Scientist: The target is a bacterial nucleotidyltransferase: MSIDMERLAEICRRYQVRELALFGSVLRDDFSADSDVDVLVEFEPEAFVGLVHLGHLQEDLERVVGRRVDLVPKRGLKLFVRDTVLAEAEVIYAVSH

The starting design is a 91-residue minibinder: MTEDEIKAVRQARRLLKLYKNGIIDYEALAYYVKGARDEESAEVVVELFDRYASPEGLEKLLEAYLEFFEENIGKEIDLEELREFLEEAIR

Folding the sequences together gives this model.
Amino acid sequence: MSIDMERLAEICRRYQVRELALFGSVLRDDFSADSDVDVLVEFEPEAFVGLVHLGHLQEDLERVVGRRVDLVPKRGLKLFVRDTVLAEAEVIYAVSH
Amino acid sequence: MTEDEIKAVRQARRLLKLYKNGIIDYEALAYYVKGARDEESAEVVVELFDRYASPEGLEKLLEAYLEFFEENIGKEIDLEELREFLEEAIR
């Protein structure tokens, strides 16, 4: 799977994303042509993020990724799930200093 | 229903699924549902969601919340007014 990283960064800046990471089957051998891409998202602390914001972000990410994206917010991840997801996640965008 | 409202309903259903599957907590669900303006408003939405936990009730609740939010952009939220508006919308 090939992702246009310049366009990804533009989308992330537009939607005030602080960090974006891949996790789940996209990082493993069981990823298939019909698999959704699991994406973990963390927003800037000052961002105003609602349902419409999430929807626009998801659609724009799907255009860049070329597949359905399952967008999972890092905010509010239950502690056990958070440890599991973060242990396997591969960061593909992060706001630099 | 506009394109934005369709997106909102789809996202609400995804977040509800994450909550029901133990992935995110209730406060996160409320945060994203209200658009992150005010935790007290989020608690009203989450409380009503608990009471009317069905796909149809959630859709009506979120549609009404979006309408109320848009009409009150830049204003302080009266929680009783919000609650009454949302309860009437999902009746």
């Amino acid at each position: 799977m090939s992702i246009d990283m310049e366009r990804l960064a533009e989308i992330c800046r537009r939607y005030q994303v602080r960090e974006l990471a891949l996790f789940g089957s996209v990082l493993r051998d069981d990823f298939s042509a019909d698999s959704d891409v699991d994406v973990l998202v963390e927003f800037e602390p000052e961002a105003f993020v609602g349902l419409v914001h999430l929807g626009h972000l998801q659609e724009d990410l799907e255009r860049v990724v070329g597949r359905r994206v399952d967008l999972v917010p890092k905010r509010g991840l239950k502690l056990f799930v958070r440890d599991t997801v973060l242990a396997e996640a591969e960061v593909i965008y992060a706001v630099s200093h | 229903m506009t394109e934005d409202e369709i997106k909102a309903v789809r996202q609400a259903r995804r977040l509800l699924k994450l909550y029901k599957n133990g992935i995110i907590d209730y406060e996160a669900l409320a945060y994203y549902v209200k658009g992150a303006r005010d935790e007290e408003s989020a608690e009203v939405v989450v409380e009503l969601f608990d009471r009317y936990a069905s796909p149809e009730g959630l859709e009506k609740l979120l549609e009404a919340y979006l309408e109320f939010f848009e009409e009150n952009i830049g204003k302080e939220i009266d929680l009783e007014e919000l609650r009454e508006f949302l309860e009437e919308a999902i009746r």

How does it sit?

Colleague: Its first helix lies along the target's helix from Leu51 to Glu59. A binder loop pairs backbones with target Gly76 and Lys78, and Tyr32 on the binder's second helix rests against target Val49, Leu54, Pro73 and Arg75. All structures and outcomes here are computed predictions, not measurements.

Scientist: The first trial gives the binder alanine in place of Lys7 and glutamine in place of Leu15. What happens?

Colleague: It ranks worse. Lys7 originally forms a salt bridge with target Glu59, and Leu15 touches target Pro73. The mutant cannot be placed reliably, so neither mutation can be singled out.

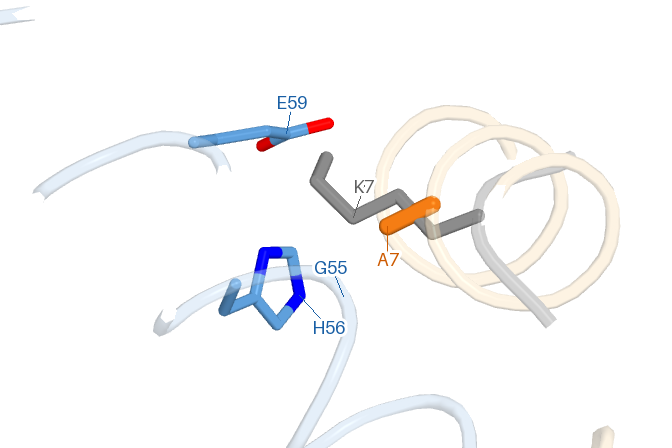
Alanine in place of Lys7 near target Gly55, His56 and Glu59, with the old side chain gray, the new orange and target residues blue. The close-ups each come from a single predicted structure, whose polar contacts are dashed; a bond that most other predictions lack is treated as absent in the text.

Scientist: Back on the starting design, what about glycine in place of Gln11 and threonine in place of Asp25?

Colleague: The modelled interaction gets stronger, making this the best design so far. Gly11 gives up a hydrogen bond to target Gln58 and most contact around target Gly55, while Thr25 keeps the loop's backbone bond to target Gly76. Binder Arg10 gains a salt bridge with target Glu62, perhaps because less bulk lets the helices settle together.

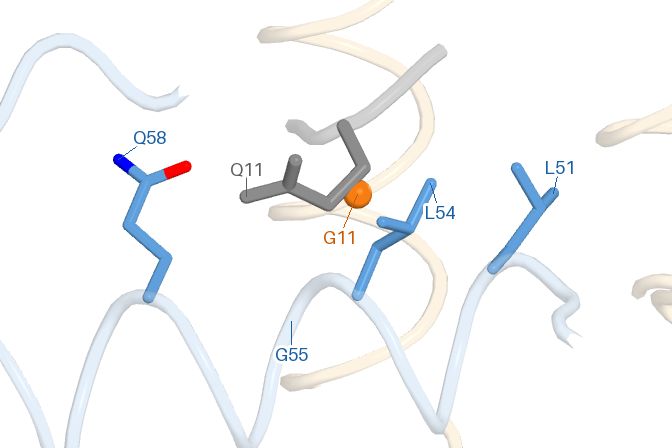
Glycine in place of Gln11, facing target Leu51, Leu54, Gly55 and Gln58.

Scientist: Building on that, arginine in place of Lys7 and glutamate in place of Ala12?

Colleague: That ranks far worse, with no dependable pose. Ala12 sits against the target's hydrophobic Leu51, where burying a charge is plausibly costly, though the larger arginine may contribute.

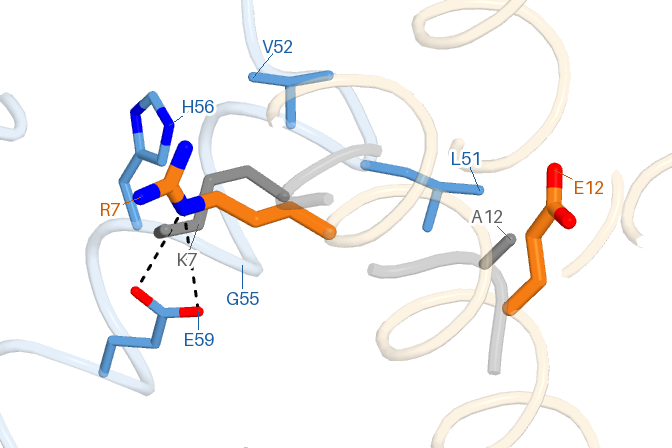
Arginine in place of Lys7 and glutamate in place of Ala12, near target Leu51, His56 and Glu59.

Scientist: And leucine in place of Lys7, with tyrosine in place of Gly11?

Colleague: The pair is predicted to impair binding. Tyr11 reaches target Leu54, Gln58 and Leu71, but Leu7 cannot form the salt bridge to target Glu59, and binder Arg14 loses its own to target Asp70. The added packing apparently does not compensate.

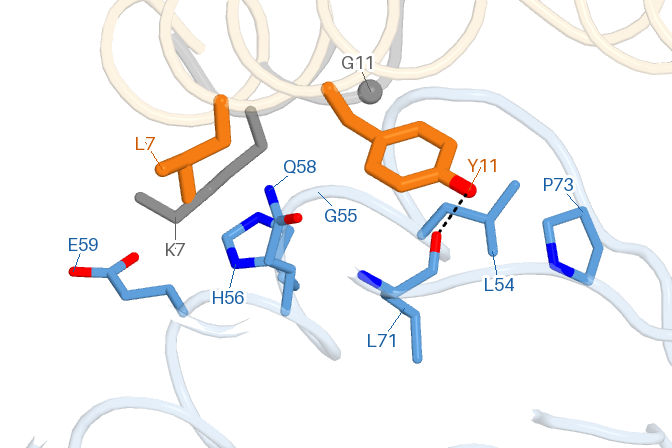
Leucine in place of Lys7 and tyrosine in place of Gly11, near target Leu54, Gln58, Glu59 and Leu71.

Scientist: What about methionine in place of Ala8 and tryptophan in place of Tyr32?

Colleague: They are predicted to be very damaging. Ala8 lies beside target Leu51 and Val52, and Tyr32 fits among target Val49, Leu54 and Pro73. Either enlargement could crowd that surface, but the new arrangement is too uncertain to tell.

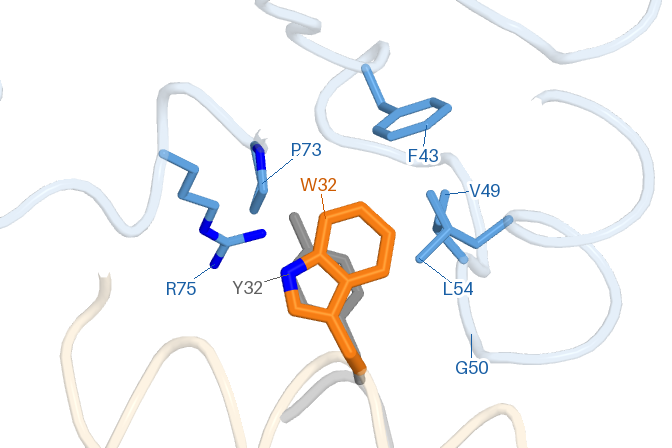
Tryptophan in place of Tyr32, near target Val49, Leu54 and Pro73.

Scientist: Phenylalanine in place of Leu18, and aspartate in place of Thr25?

Colleague: The modelled interaction gets much weaker, leaving no trustworthy placement. Leu18 nestles against target Val72 and Pro73, where a rigid ring may fit poorly. Restoring the loop's negative charge could also matter.

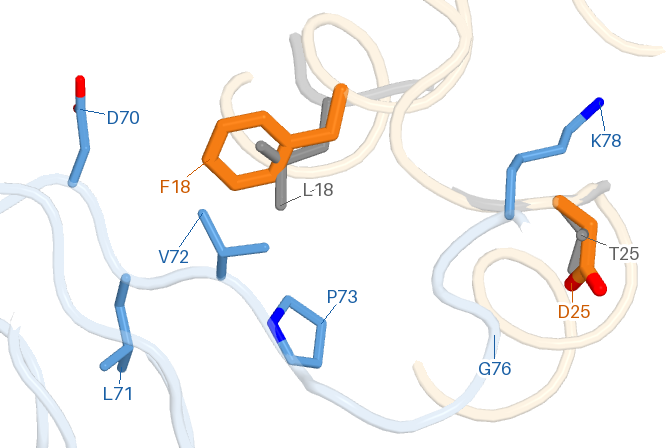
Phenylalanine in place of Leu18 and aspartate in place of Thr25, near target Val72, Pro73 and Gly76.

Scientist: How about glycine in place of Lys7 and isoleucine in place of Ala42?

Colleague: This is predicted to improve binding, and both mutations carry forward. Gly7 only grazes the target helix, giving up the salt bridge, while Ile42 reaches from the binder's third helix onto target Leu51. Reduced crowding, better hydrophobic cover or both could be responsible.

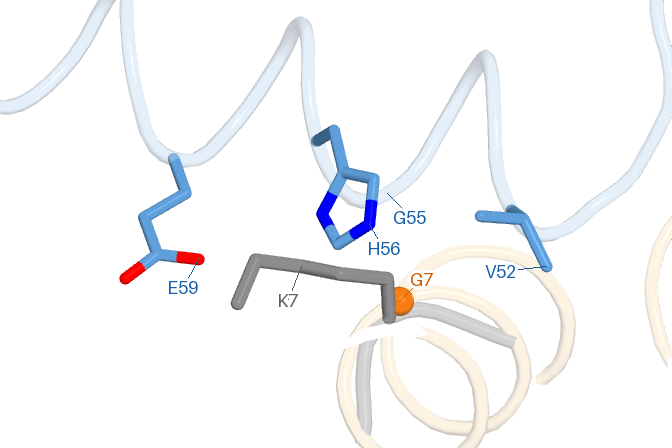
Glycine in place of Lys7, opposite target Val52, Gly55, His56 and Glu59.

Scientist: Next, glycine in place of Arg10 and leucine in place of Ala28?

Colleague: That ranks far worse than the best design so far. Leu28 adds contact with target Pro73, but Gly10 loses arginine's contact with target Glu59 and salt bridge to target Glu62. Another glycine may also loosen the binder's helix.

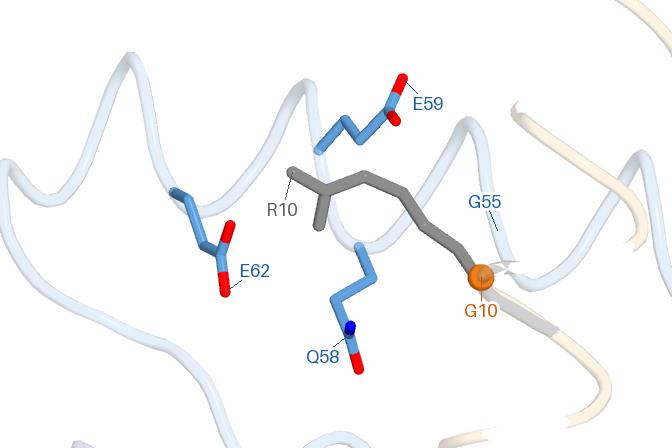
Glycine in place of Arg10, near target Gly55, Glu59 and Glu62.

Scientist: What of glutamine in place of Leu15 with lysine in place of Tyr31?

Colleague: Together they are predicted to be harmful. Gln15 keeps leucine's contacts with target Leu51 and Leu54 and adds Pro73, but its amide finds no hydrogen bond across the interface. Lys31 loses tyrosine's packing against target Arg75, whose charge might repel it.

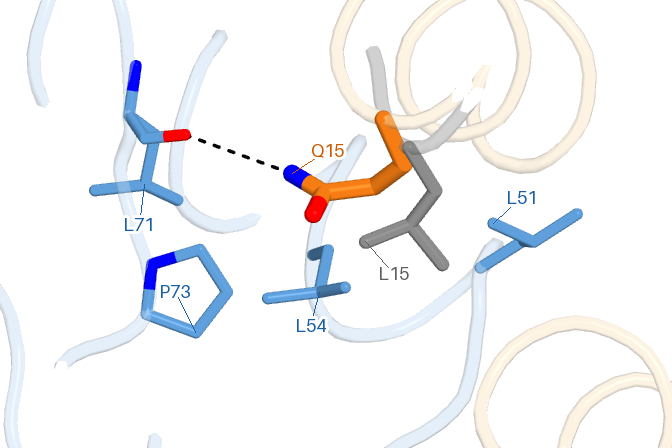
Glutamine in place of Leu15, among target Leu51, Leu54, Leu71 and Pro73.

Scientist: And glutamine in place of Leu15 with threonine in place of Arg14?

Colleague: That ranks better and becomes the best design so far. Gln15 takes over Arg14's hydrogen bond to the target's Leu71 backbone, Thr14 bonds to target Gln58, and binder Lys17 inherits the salt bridge with target Asp70. A shorter neighbour seems to let glutamine satisfy its amide, which would fit its poorer trials beside arginine.

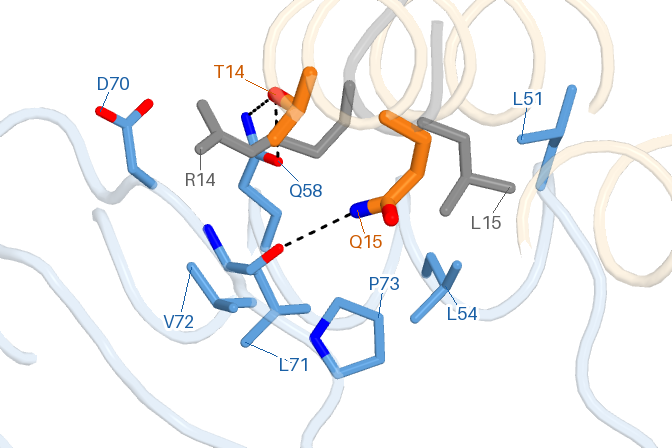
Glutamine in place of Leu15 and threonine in place of Arg14, near target Gln58, Asp70 and Leu71.

Scientist: From there, serine in place of Gly11 and aspartate in place of Thr25?

Colleague: The modelled interaction gets far weaker. Ser11 gains a hydrogen bond to the target's Leu51 backbone, and Asp25 keeps the loop pairing, but binder Gln15 and Val33 come off that leucine. Even serine may wedge the helices apart, although aspartate could share the blame.

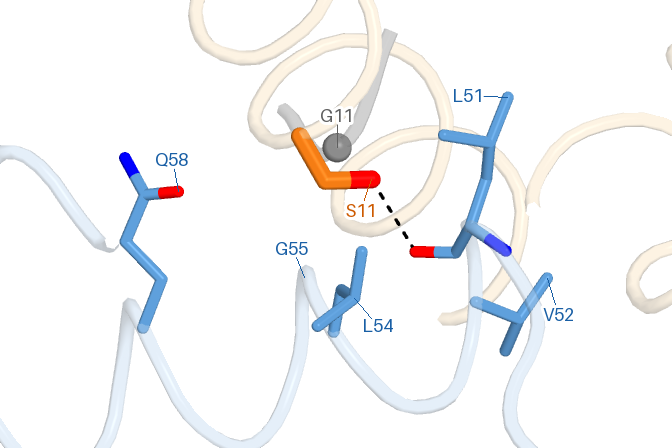
Serine in place of Gly11, beside target Leu51, Leu54 and Gly55.

Scientist: Tryptophan in place of Ile24, plus methionine in place of Val33?

Colleague: They are predicted to impair binding severely. Ile24 rests on target Pro73 and Gly76, and Val33 on target Leu51. Larger side chains may overfill those spots, but there is no reliable pose to check.

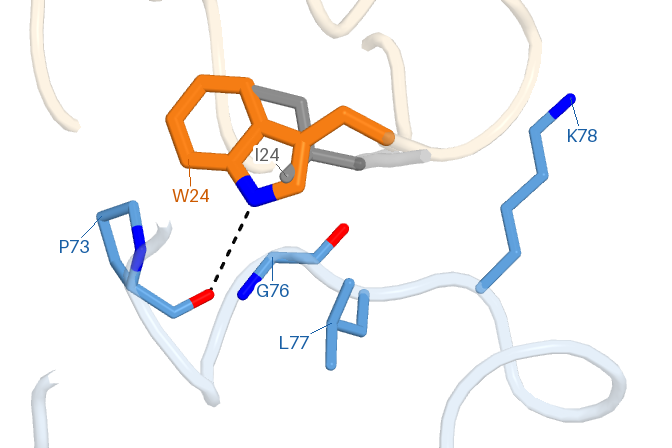
Tryptophan in place of Ile24, near target Pro73, Gly76, Leu77 and Lys78.

Scientist: What about valine in place of Ile6 and leucine in place of Arg10?

Colleague: The pair ranks about the same and is not kept. Either residue at binder position 6 only skims target Glu59. Leu10 still leans on that glutamate but loses the salt bridge to target Glu62, suggesting that the bridge is dispensable here.

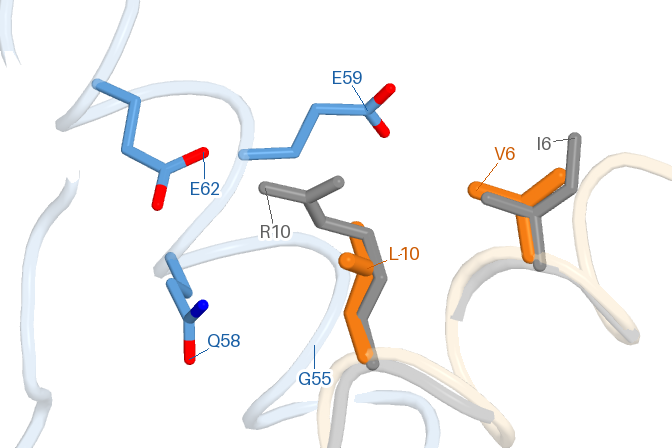
Leucine in place of Arg10 and valine in place of Ile6, near target Glu59 and Glu62.

Scientist: Alanine in place of Gly7, and glycine in place of Ala53?

Colleague: These are predicted to be harmless, without displacing the best design so far. Alanine's methyl group finds room against target Val52, Gly55 and His56. Binder position 53, in a loop, makes no lasting target contact either way.

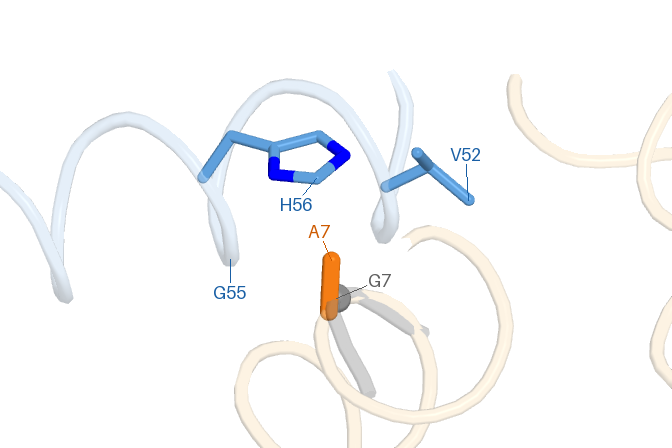
Alanine in place of Gly7, facing target Val52, Gly55 and His56.

Scientist: How does leucine in place of both Ile6 and Ala8 fare?

Colleague: It ranks far worse. Leu6 has no steady partner, while Leu8 presses on target Val52 and binder Glu39 loses contact there. Crowding is possible, but these modest shifts do not explain so large a drop.

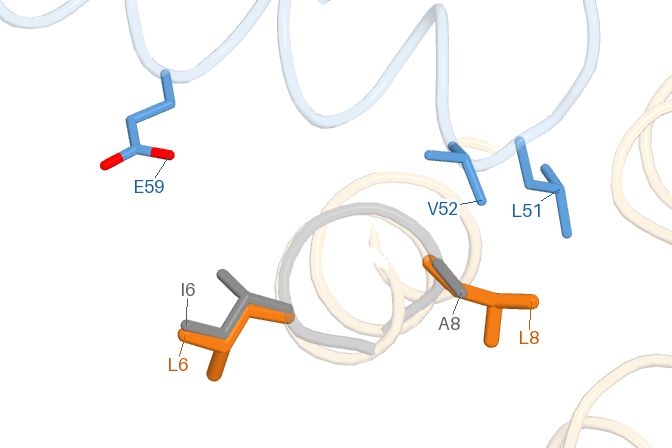
Leucine in place of both Ala8 and Ile6, near target Leu51, Val52 and Glu59.

Scientist: And proline in place of Thr14, with phenylalanine in place of Ile24?

Colleague: That is predicted to be highly damaging, and the binder's position becomes uncertain. Proline cannot reproduce threonine's hydrogen bond to target Gln58 and tends to disrupt helices. Phenylalanine may also be too bulky beside target Pro73 and Gly76.

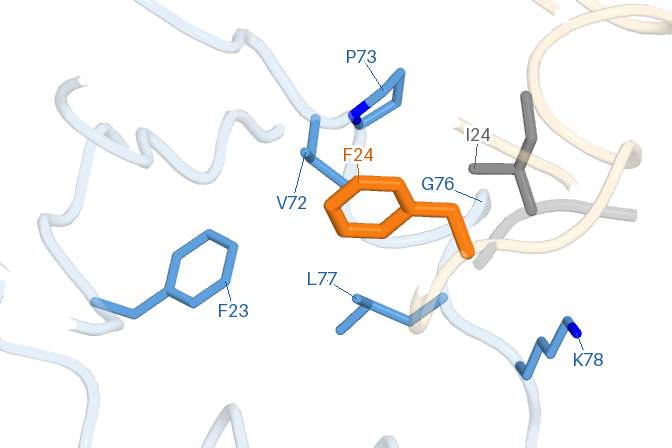
Phenylalanine in place of Ile24, near target Pro73, Gly76 and Leu77.

Scientist: Tyrosine in place of Glu3, and aspartate in place of Gly11?

Colleague: The modelled interaction gets much weaker. Glu3 only brushes target His56, and Tyr3 holds no contact. Asp11 pushes against target Leu51, Leu54 and Gly55, probably burying a charge where glycine left room, and binder Ile24 slips off target Pro73.

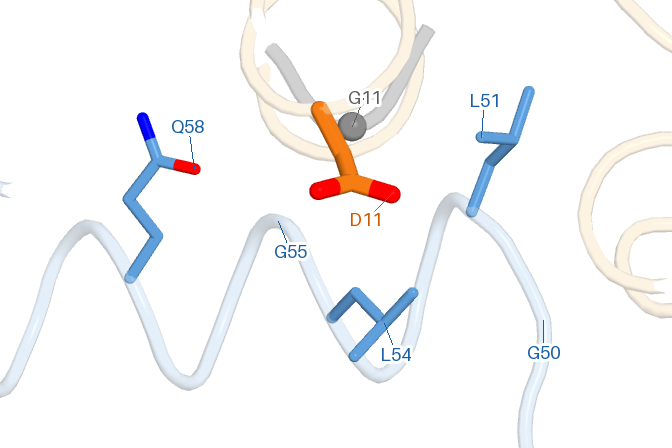
Aspartate in place of Gly11, facing target Leu51, Leu54 and Gly55.

Scientist: Which design is best overall?

Colleague: The one carrying Gly7, Gly11, Thr14, Gln15, Thr25 and Ile42. It ranks far better than the start, with a confidently predicted interface: MTEDEIGAVRGARTQLKLYKNGIITYEALAYYVKGARDEESIEVVVELFDRYASPEGLEKLLEAYLEFFEENIGKEIDLEELREFLEEAIR

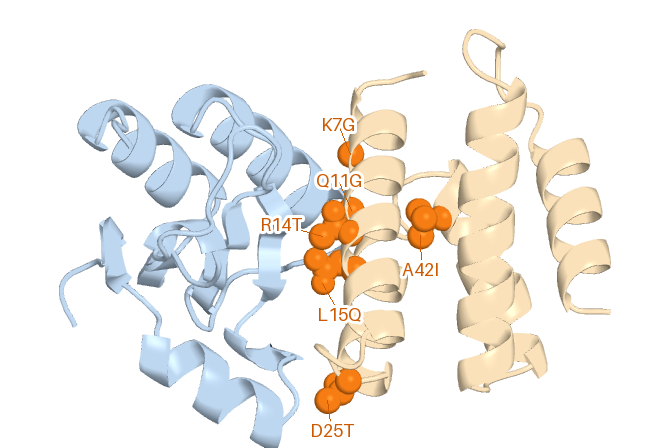
The final complex, with the target pale blue, the binder pale orange and side chains that differ from the start as orange spheres.

Scientist: So what does this target want from a binder?

Colleague: Mutations come in pairs, so individual preferences are inferred. The predictions favor a low-profile face against the target helix, with glycine at binder position 11, glycine or alanine at 7, and alanine at 8. Position 10 appears to need enough length to reach target Glu59, charged or not. Binder Thr14 and Gln15 supply hydrogen bonds together, while Lys17 pairs with target Asp70.

They also favor hydrophobic cover, with binder Tyr32, Val33 and Ala36 around target Leu51, and binder Leu18 and Ile24 on target Val72 and Pro73. Binder Ile23 and Thr25 hold the backbone pairing with target Lys78 and Gly76. The predictions argue against acidic residues at binder positions 11, 12 and 25, extra bulk at 8, 18, 24, 32 and 33, and proline within the first helix.